Interviewer: A tryptophan on a helix stands out among the acidic residues of this site on the NIPSNAP domain-containing protein from Levilactobacillus brevis.

The target is: MIELEGFPVIQGREVVVHEWMKFLQDHQAAVIETLPAEHMRVESLFSTTINGRLYLFWYSLQSAKGADVSTSTSWVDQQHVAYWRQCIDEGQPSLKMKLENHFESTIDH

The starting nanobody, numbered sequentially along its chain, is: QLQLVESGGGLVQAGGSMRLSCAASRMTSRYAVGWHRQAPGKQRELVAKIDSKGTDYADSVKGRFTISRDNTKNTVYLQMNSLKVEDTAVYYCAATFKYGSKEYWGQGTQVTVSS

In silico complex, binder last:
Amino acid sequence: MIELEGFPVIQGREVVVHEWMKFLQDHQAAVIETLPAEHMRVESLFSTTINGRLYLFWYSLQSAKGADVSTSTSWVDQQHVAYWRQCIDEGQPSLKMKLENHFESTIDH
Amino acid sequence: QLQLVESGGGLVQAGGSMRLSCAASRMTSRYAVGWHRQAPGKQRELVAKIDSKGTDYADSVKGRFTISRDNTKNTVYLQMNSLKVEDTAVYYCAATFKYGSKEYWGQGTQVTVSS
Repeated sequence: MIELEGFPVIQGREVVVHEWMKFLQDHQAAVIETLPAEHMRVESLFSTTINGRLYLFWYSLQSAKGADVSTSTSWVDQQHVAYWRQCIDEGQPSLKMKLENHFESTIDH
Repeated sequence: QLQLVESGGGLVQAGGSMRLSCAASRMTSRYAVGWHRQAPGKQRELVAKIDSKGTDYADSVKGRFTISRDNTKNTVYLQMNSLKVEDTAVYYCAATFKYGSKEYWGQGTQVTVSS
């Protein structure tokens, strides 16, 4: 299942968004380790400015059903929550994208 | 905006079973979904929660209630077994983005357990 959703950044918090993206990059191995329990094959984060407001977009490619329910808590996810609270304007609507088409090539497989 | 609609409530005898459904207009793997209930004259309480990593239950329903998700139908279920009169309430589903705090709520469905 492919999903894409964009969230508006609080104006003035763009530097903290940069710190957040740097944090994820610096801890890439730990982030990747959280993905199987969430049934994620791919997670990509994008940013763009729309009418002078920064947005963060989450792209995800979810695999078929994974293992049974887990109770583990990731320290990386806790840091995600802390940054989200500082950066995301939850008083404004997100941008939800409808998947119209998806094509995968098997040329390099 | 994300919209939620509950269904499956009604009248049931004590000791019986019932399944509630929460249909979402769109549900992502990144949303946590909870079932809450409010009995007459009482505060709304969390009954069960499901996210991408697991489930959690209120002590009063452990072993009797099961929450599950079908992402292909954008639907979350609450299976309620061994129902008691004390389970009588309006049941609501609510959803929150994994990292966020904004809650999206349904309108609720009445569950009435008779002795």

How do they meet?

Designer: That tryptophan, target Trp84, lies against Phe97 and Tyr99 of the binder's CDR3 loop, while CDR1 and CDR2 reach target glutamates. All structures and effects on binding here come from a computer model, not from measurement.

Interviewer: The first trial changes binder serine 101 to threonine. Is that neutral for binding?

Designer: Yes, it is predicted to be neutral. This CDR3 residue keeps its hydrogen bonds to target Glu90, as suits another hydroxyl side chain. Added contact with target Arg85 brings no clear benefit, so the starting design remains the parent, our best so far.

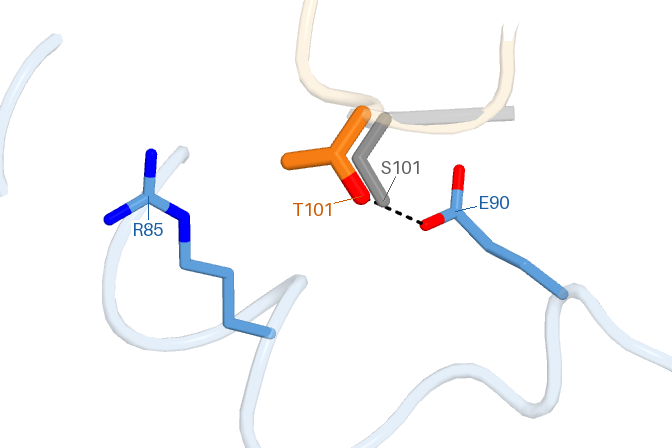
Binder serine 101 (gray) to threonine (orange), with target Arg85 and Glu90 in blue. Only one of the repeated predictions is pictured each time, with dashes for its possible hydrogen bonds; the text counts only contacts that most of the models share.

Interviewer: Is binder serine 29 to isoleucine expected to enhance or reduce affinity?

Designer: Neither is expected. This CDR1 position loses its side-chain hydrogen bond to target Glu3, keeps the backbone one and meets target Gln62. The binder shifts, bringing its Met27 and Thr28 to target Lys96, which may compensate. The parent stays.

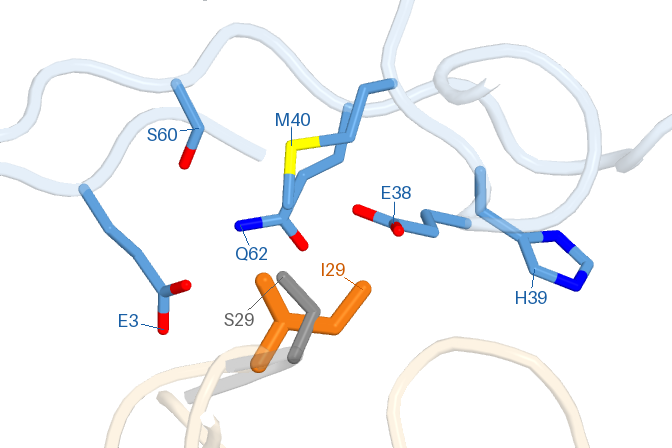
Binder serine 29 to isoleucine, with target Glu3, Met40 and Gln62.

Interviewer: Would binder threonine 28 to asparagine tighten or loosen the grip?

Designer: Loosen it, by prediction. The CDR1 threonine only grazes target Glu3, and the variant cannot be placed reliably, so the contacts leave this loss unexplained.

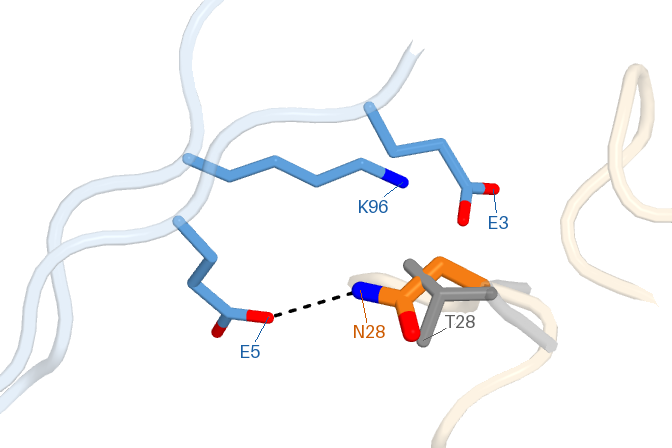
Binder threonine 28 to asparagine, with target Glu3, Glu5 and Lys96.

Interviewer: Rate binder serine 52 to leucine: helps, hurts or neutral?

Designer: It helps predicted binding. In CDR2, serine rests against target Glu38, while leucine also reaches target Met40, a plausible hydrophobic partner. The binder shifts too, with hydrogen bonds forming from its Met27 backbone to target Lys96 and from its Thr28 to target Glu5, so the benefit may be partly indirect. This becomes the parent.

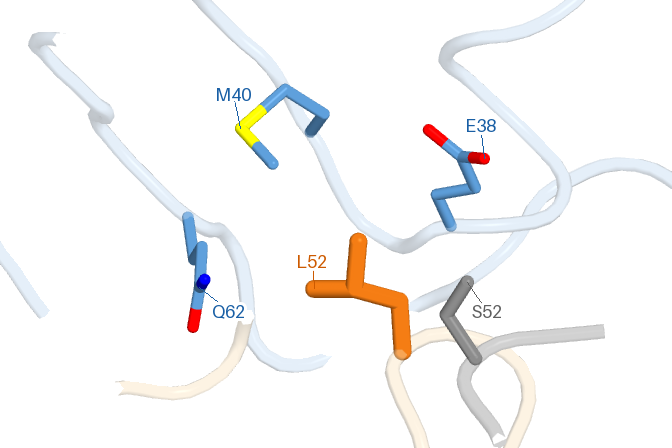
Binder serine 52 to leucine, with target Glu38, Met40 and Gln62.

Interviewer: On this parent, is binder serine 29 to isoleucine neutral?

Designer: No, it is predicted to be detrimental. Serine now hydrogen bonds to both Glu3 and Gln62 of the target. Isoleucine touches both but keeps only the backbone bond to Glu3, and binder Arg26 loses its salt bridge to target Glu5. The same change may cost more now that the hydroxyl has more to do.

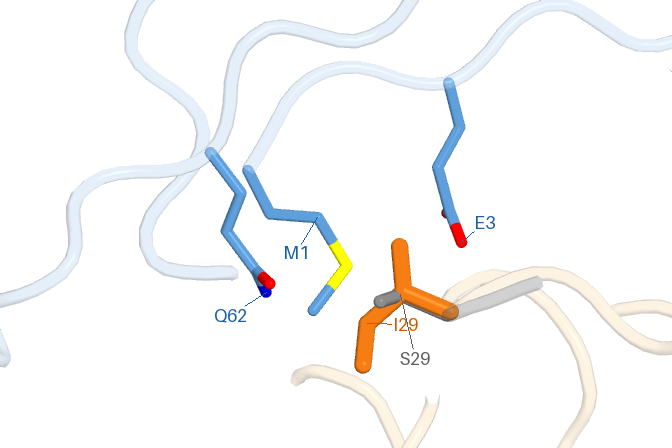
Binder serine 29 to isoleucine, with target Met1, Glu3 and Gln62.

Interviewer: Should binder tyrosine 99 to leucine raise or lower affinity?

Designer: It is expected to lower it greatly. The tyrosine nestles among target Trp58, His80, Val81 and Trp84. Leucine probably cannot fill that largely aromatic pocket as a flat ring does, though the variant's placement is too uncertain to tell.

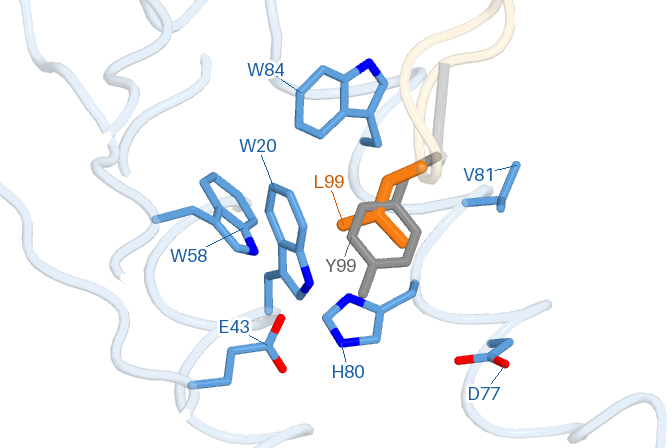
Binder tyrosine 99 to leucine, with target Trp58, His80, Val81 and Trp84.

Interviewer: Would binder serine 29 to tyrosine make the hold tighter or looser?

Designer: Looser, in the model. The ring lies against target Met1, Glu3, Met40 and Gln62, but serine's hydrogen bonds vanish and binder Thr28 loses touch with target Glu3 and Glu5. Gains elsewhere, including a salt bridge from binder Lys53 to target Asp77, apparently fall short.

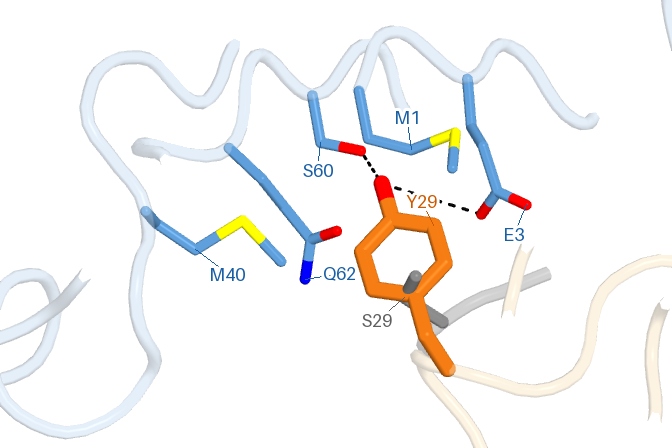
Binder serine 29 to tyrosine, with target Met1, Glu3, Met40 and Gln62.

Interviewer: How does binder phenylalanine 97 to lysine rate?

Designer: It hurts predicted binding badly. The phenylalanine sits against target Phe7 and Trp84, and no dependable arrangement emerges with lysine. However acidic the wider site, a charge probably makes a poor substitute for a ring on this aromatic patch.

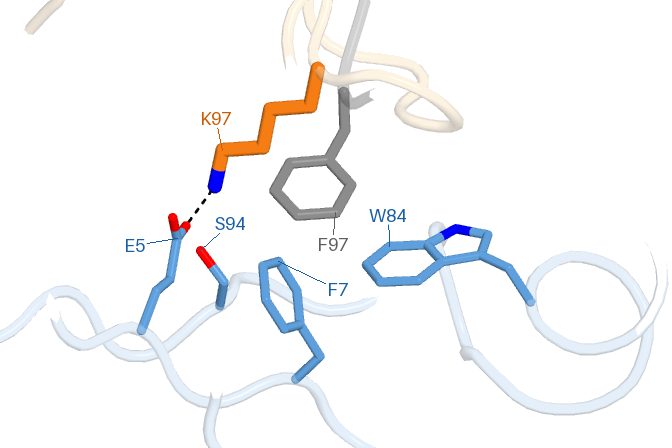
Binder phenylalanine 97 to lysine, with target Phe7 and Trp84.

Interviewer: Does binder serine 29 to arginine leave binding unchanged?

Designer: No, predicted binding weakens. Arginine hydrogen bonds to target Gln62 and the Glu38 backbone and touches target His39, but lets go of target Glu3. Binder Met27 and Thr28 also lose hydrogen bonds, suggesting that the long side chain unsettles the loop. Serine stays.

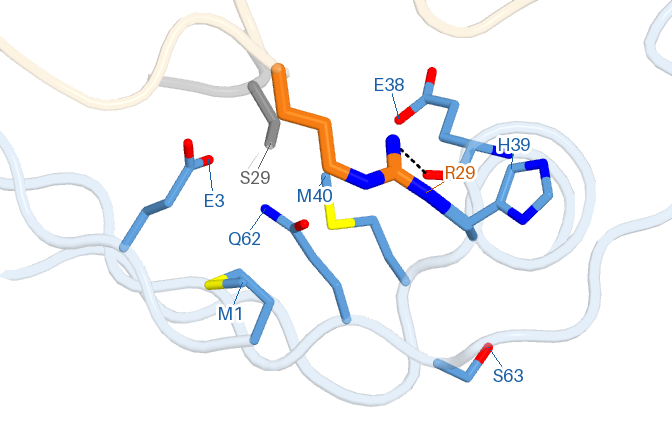
Binder serine 29 to arginine, with target Glu3, Glu38, His39 and Gln62.

Interviewer: Is binder tyrosine 31 to histidine likely to enhance or reduce affinity?

Designer: It is expected to reduce it. This CDR1 tyrosine leans on target Glu5 and hydrogen bonds to it. The shorter histidine may not reach, but there is no trustworthy structure to check that against.

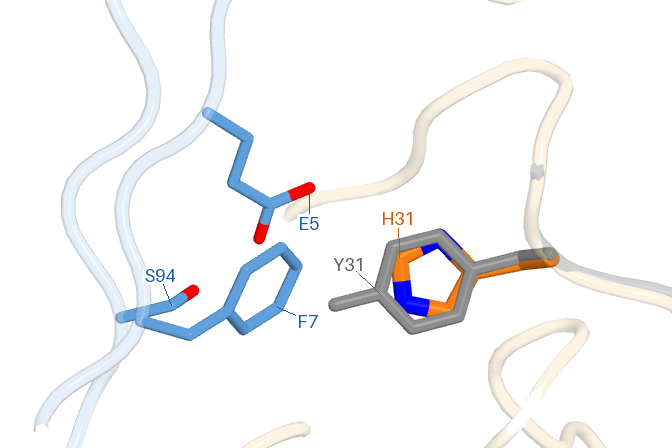
Binder tyrosine 31 to histidine, with target Glu5, Phe7 and Ser94.

Interviewer: Would binder arginine 26 to tryptophan tighten or loosen the grip?

Designer: Tighten it, the model predicts. The CDR1 arginine makes a salt bridge to target Glu5, a hydrogen bond to target Ser94 and contact with target Lys96. Tryptophan gives up those polar links and lies against Glu5 and Lys96, perhaps covering their carbon stems with its broad ring. Binder Met27 and Thr28 lose hydrogen bonds, while binder Lys53 gains a salt bridge to target Asp77. This is the new parent.

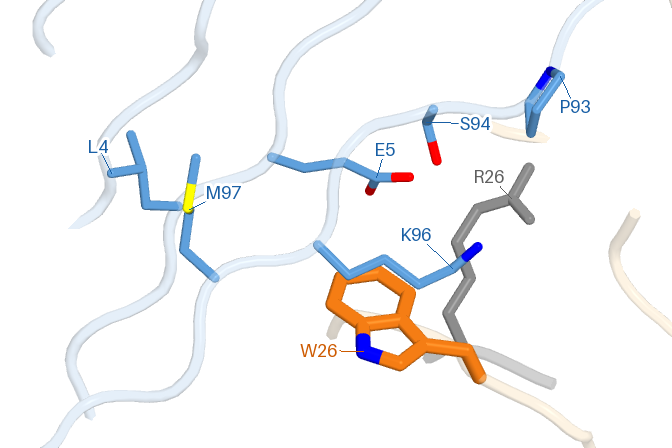
Binder arginine 26 to tryptophan, with target Glu5, Ser94 and Lys96.

Interviewer: Does binder arginine 30 to asparagine help, hurt or do neither?

Designer: It helps computed binding. This CDR1 position keeps its hydrogen bond to target Ser60 but surrenders contact with target Trp58 and a salt bridge to target Glu43. Binder Lys98 then switches from target Asp77 to Glu43, and binder Lys102 gains a hydrogen bond to the target's Glu90 backbone. A smaller, neutral residue may free Glu43 for a better placed partner. The change carries forward.

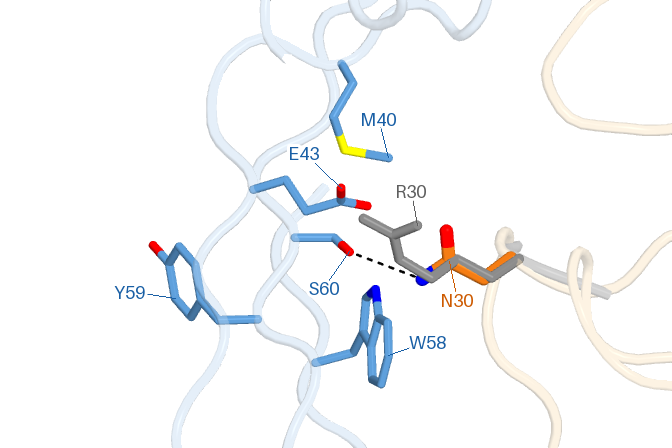
Binder arginine 30 to asparagine, with target Glu43, Trp58 and Ser60.

Interviewer: Is taking binder tryptophan 26 back to arginine neutral?

Designer: No, it is predicted to be detrimental. Tryptophan here covers target Glu5, Lys96 and Met97, whereas arginine touches target Ser94 and Lys96 without recovering its salt bridge. Other contacts come and go, but the result again suggests that a broad ring suits this surface.

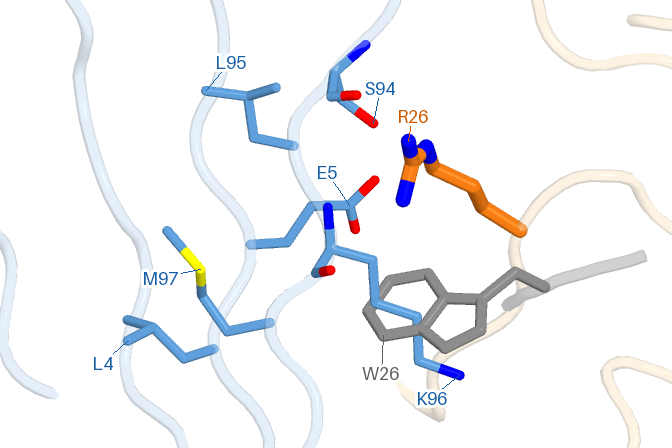
Binder tryptophan 26 to arginine, with target Glu5, Ser94, Lys96 and Met97.

Interviewer: Should binder glycine 100 to lysine enhance or reduce affinity?

Designer: A large reduction is expected. The CDR3 glycine only brushes target Trp84 and Glu90, and lysine finds no lasting partner. Binder Ser101 and Lys102 each lose a hydrogen bond to target Glu90, so glycine may permit a backbone shape that positions its neighbors.

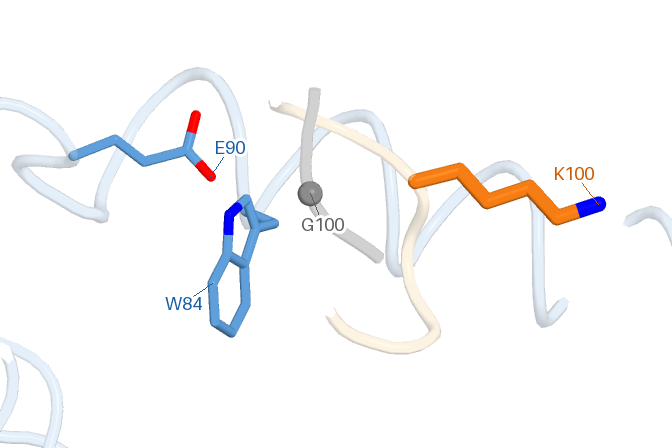
Binder glycine 100 to lysine, with target Trp84 and Glu90.

Interviewer: Would binder lysine 98 to threonine strengthen or slacken the hold?

Designer: Slacken it sharply, by prediction. This CDR3 lysine forms salt bridges with target Glu38 and Glu43. Threonine holds no consistent contact, probably because it lacks both reach and charge. Binder Ser29 and Lys102 also lose hydrogen bonds.

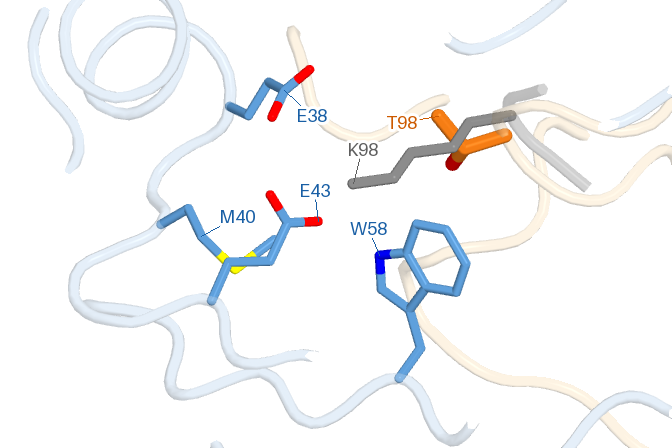
Binder lysine 98 to threonine, with target Glu38 and Glu43.

Interviewer: Rate binder serine 101 to tyrosine: helps, hurts or neutral?

Designer: Neutral, as modelled. The backbone hydrogen bond to target Glu90 survives, while the side-chain one gives way to packing against target Trp84, Arg85 and Glu90. Binder Lys102 also loses a hydrogen bond. Gains and losses may cancel, and the parent stays.

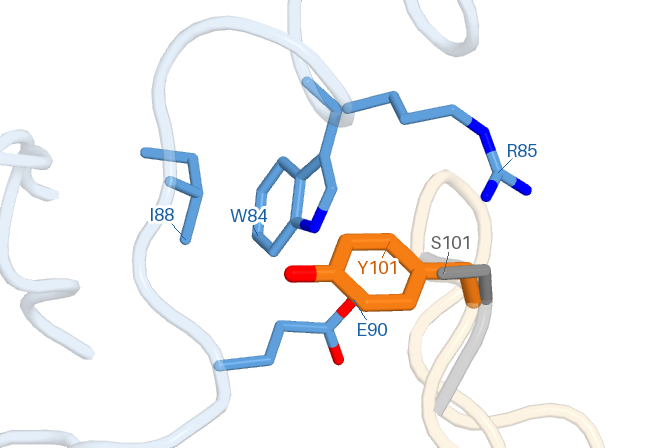
Binder serine 101 to tyrosine, with target Trp84, Arg85 and Glu90.

Interviewer: Which design comes out best overall?

Designer: The one combining serine 52 to leucine, arginine 26 to tryptophan and arginine 30 to asparagine. Its predicted binding is far better than the starting design's, with moderate confidence in the modelled interface.

Its sequence is: QLQLVESGGGLVQAGGSMRLSCAASWMTSNYAVGWHRQAPGKQRELVAKIDLKGTDYADSVKGRFTISRDNTKNTVYLQMNSLKVEDTAVYYCAATFKYGSKEYWGQGTQVTVSS

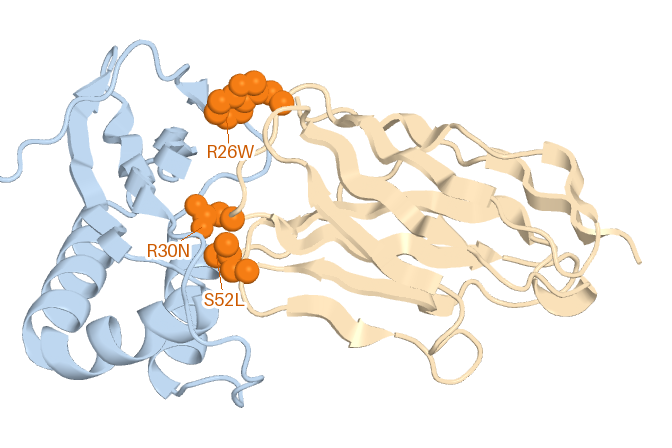
The whole final complex, with the target pale blue, the binder pale orange and side chains that differ from the start as orange spheres.

Interviewer: So what does this target want from a binder?

Designer: The predictions favor a CDR3 with aromatic rings at 97 and 99 around target Trp84, a long positive side chain at 98 for target Glu38 and Glu43, and glycine at 100. The changes tried at those positions cost the most. Binder position 101 is more forgiving, with both replacements keeping its backbone bond to target Glu90.

Elsewhere on the binder, they favor a broad ring at 26, threonine at 28, a small hydroxyl at 29, a compact neutral amide at 30, tyrosine at 31 and hydrophobic leucine at 52. They argue against bulk at 29, and against adding positive charge simply because the site is acidic: Lys98 is worth keeping, but arginine at 26, 29 or 30 and lysine at 97 or 100 all fare worse than the favored residues.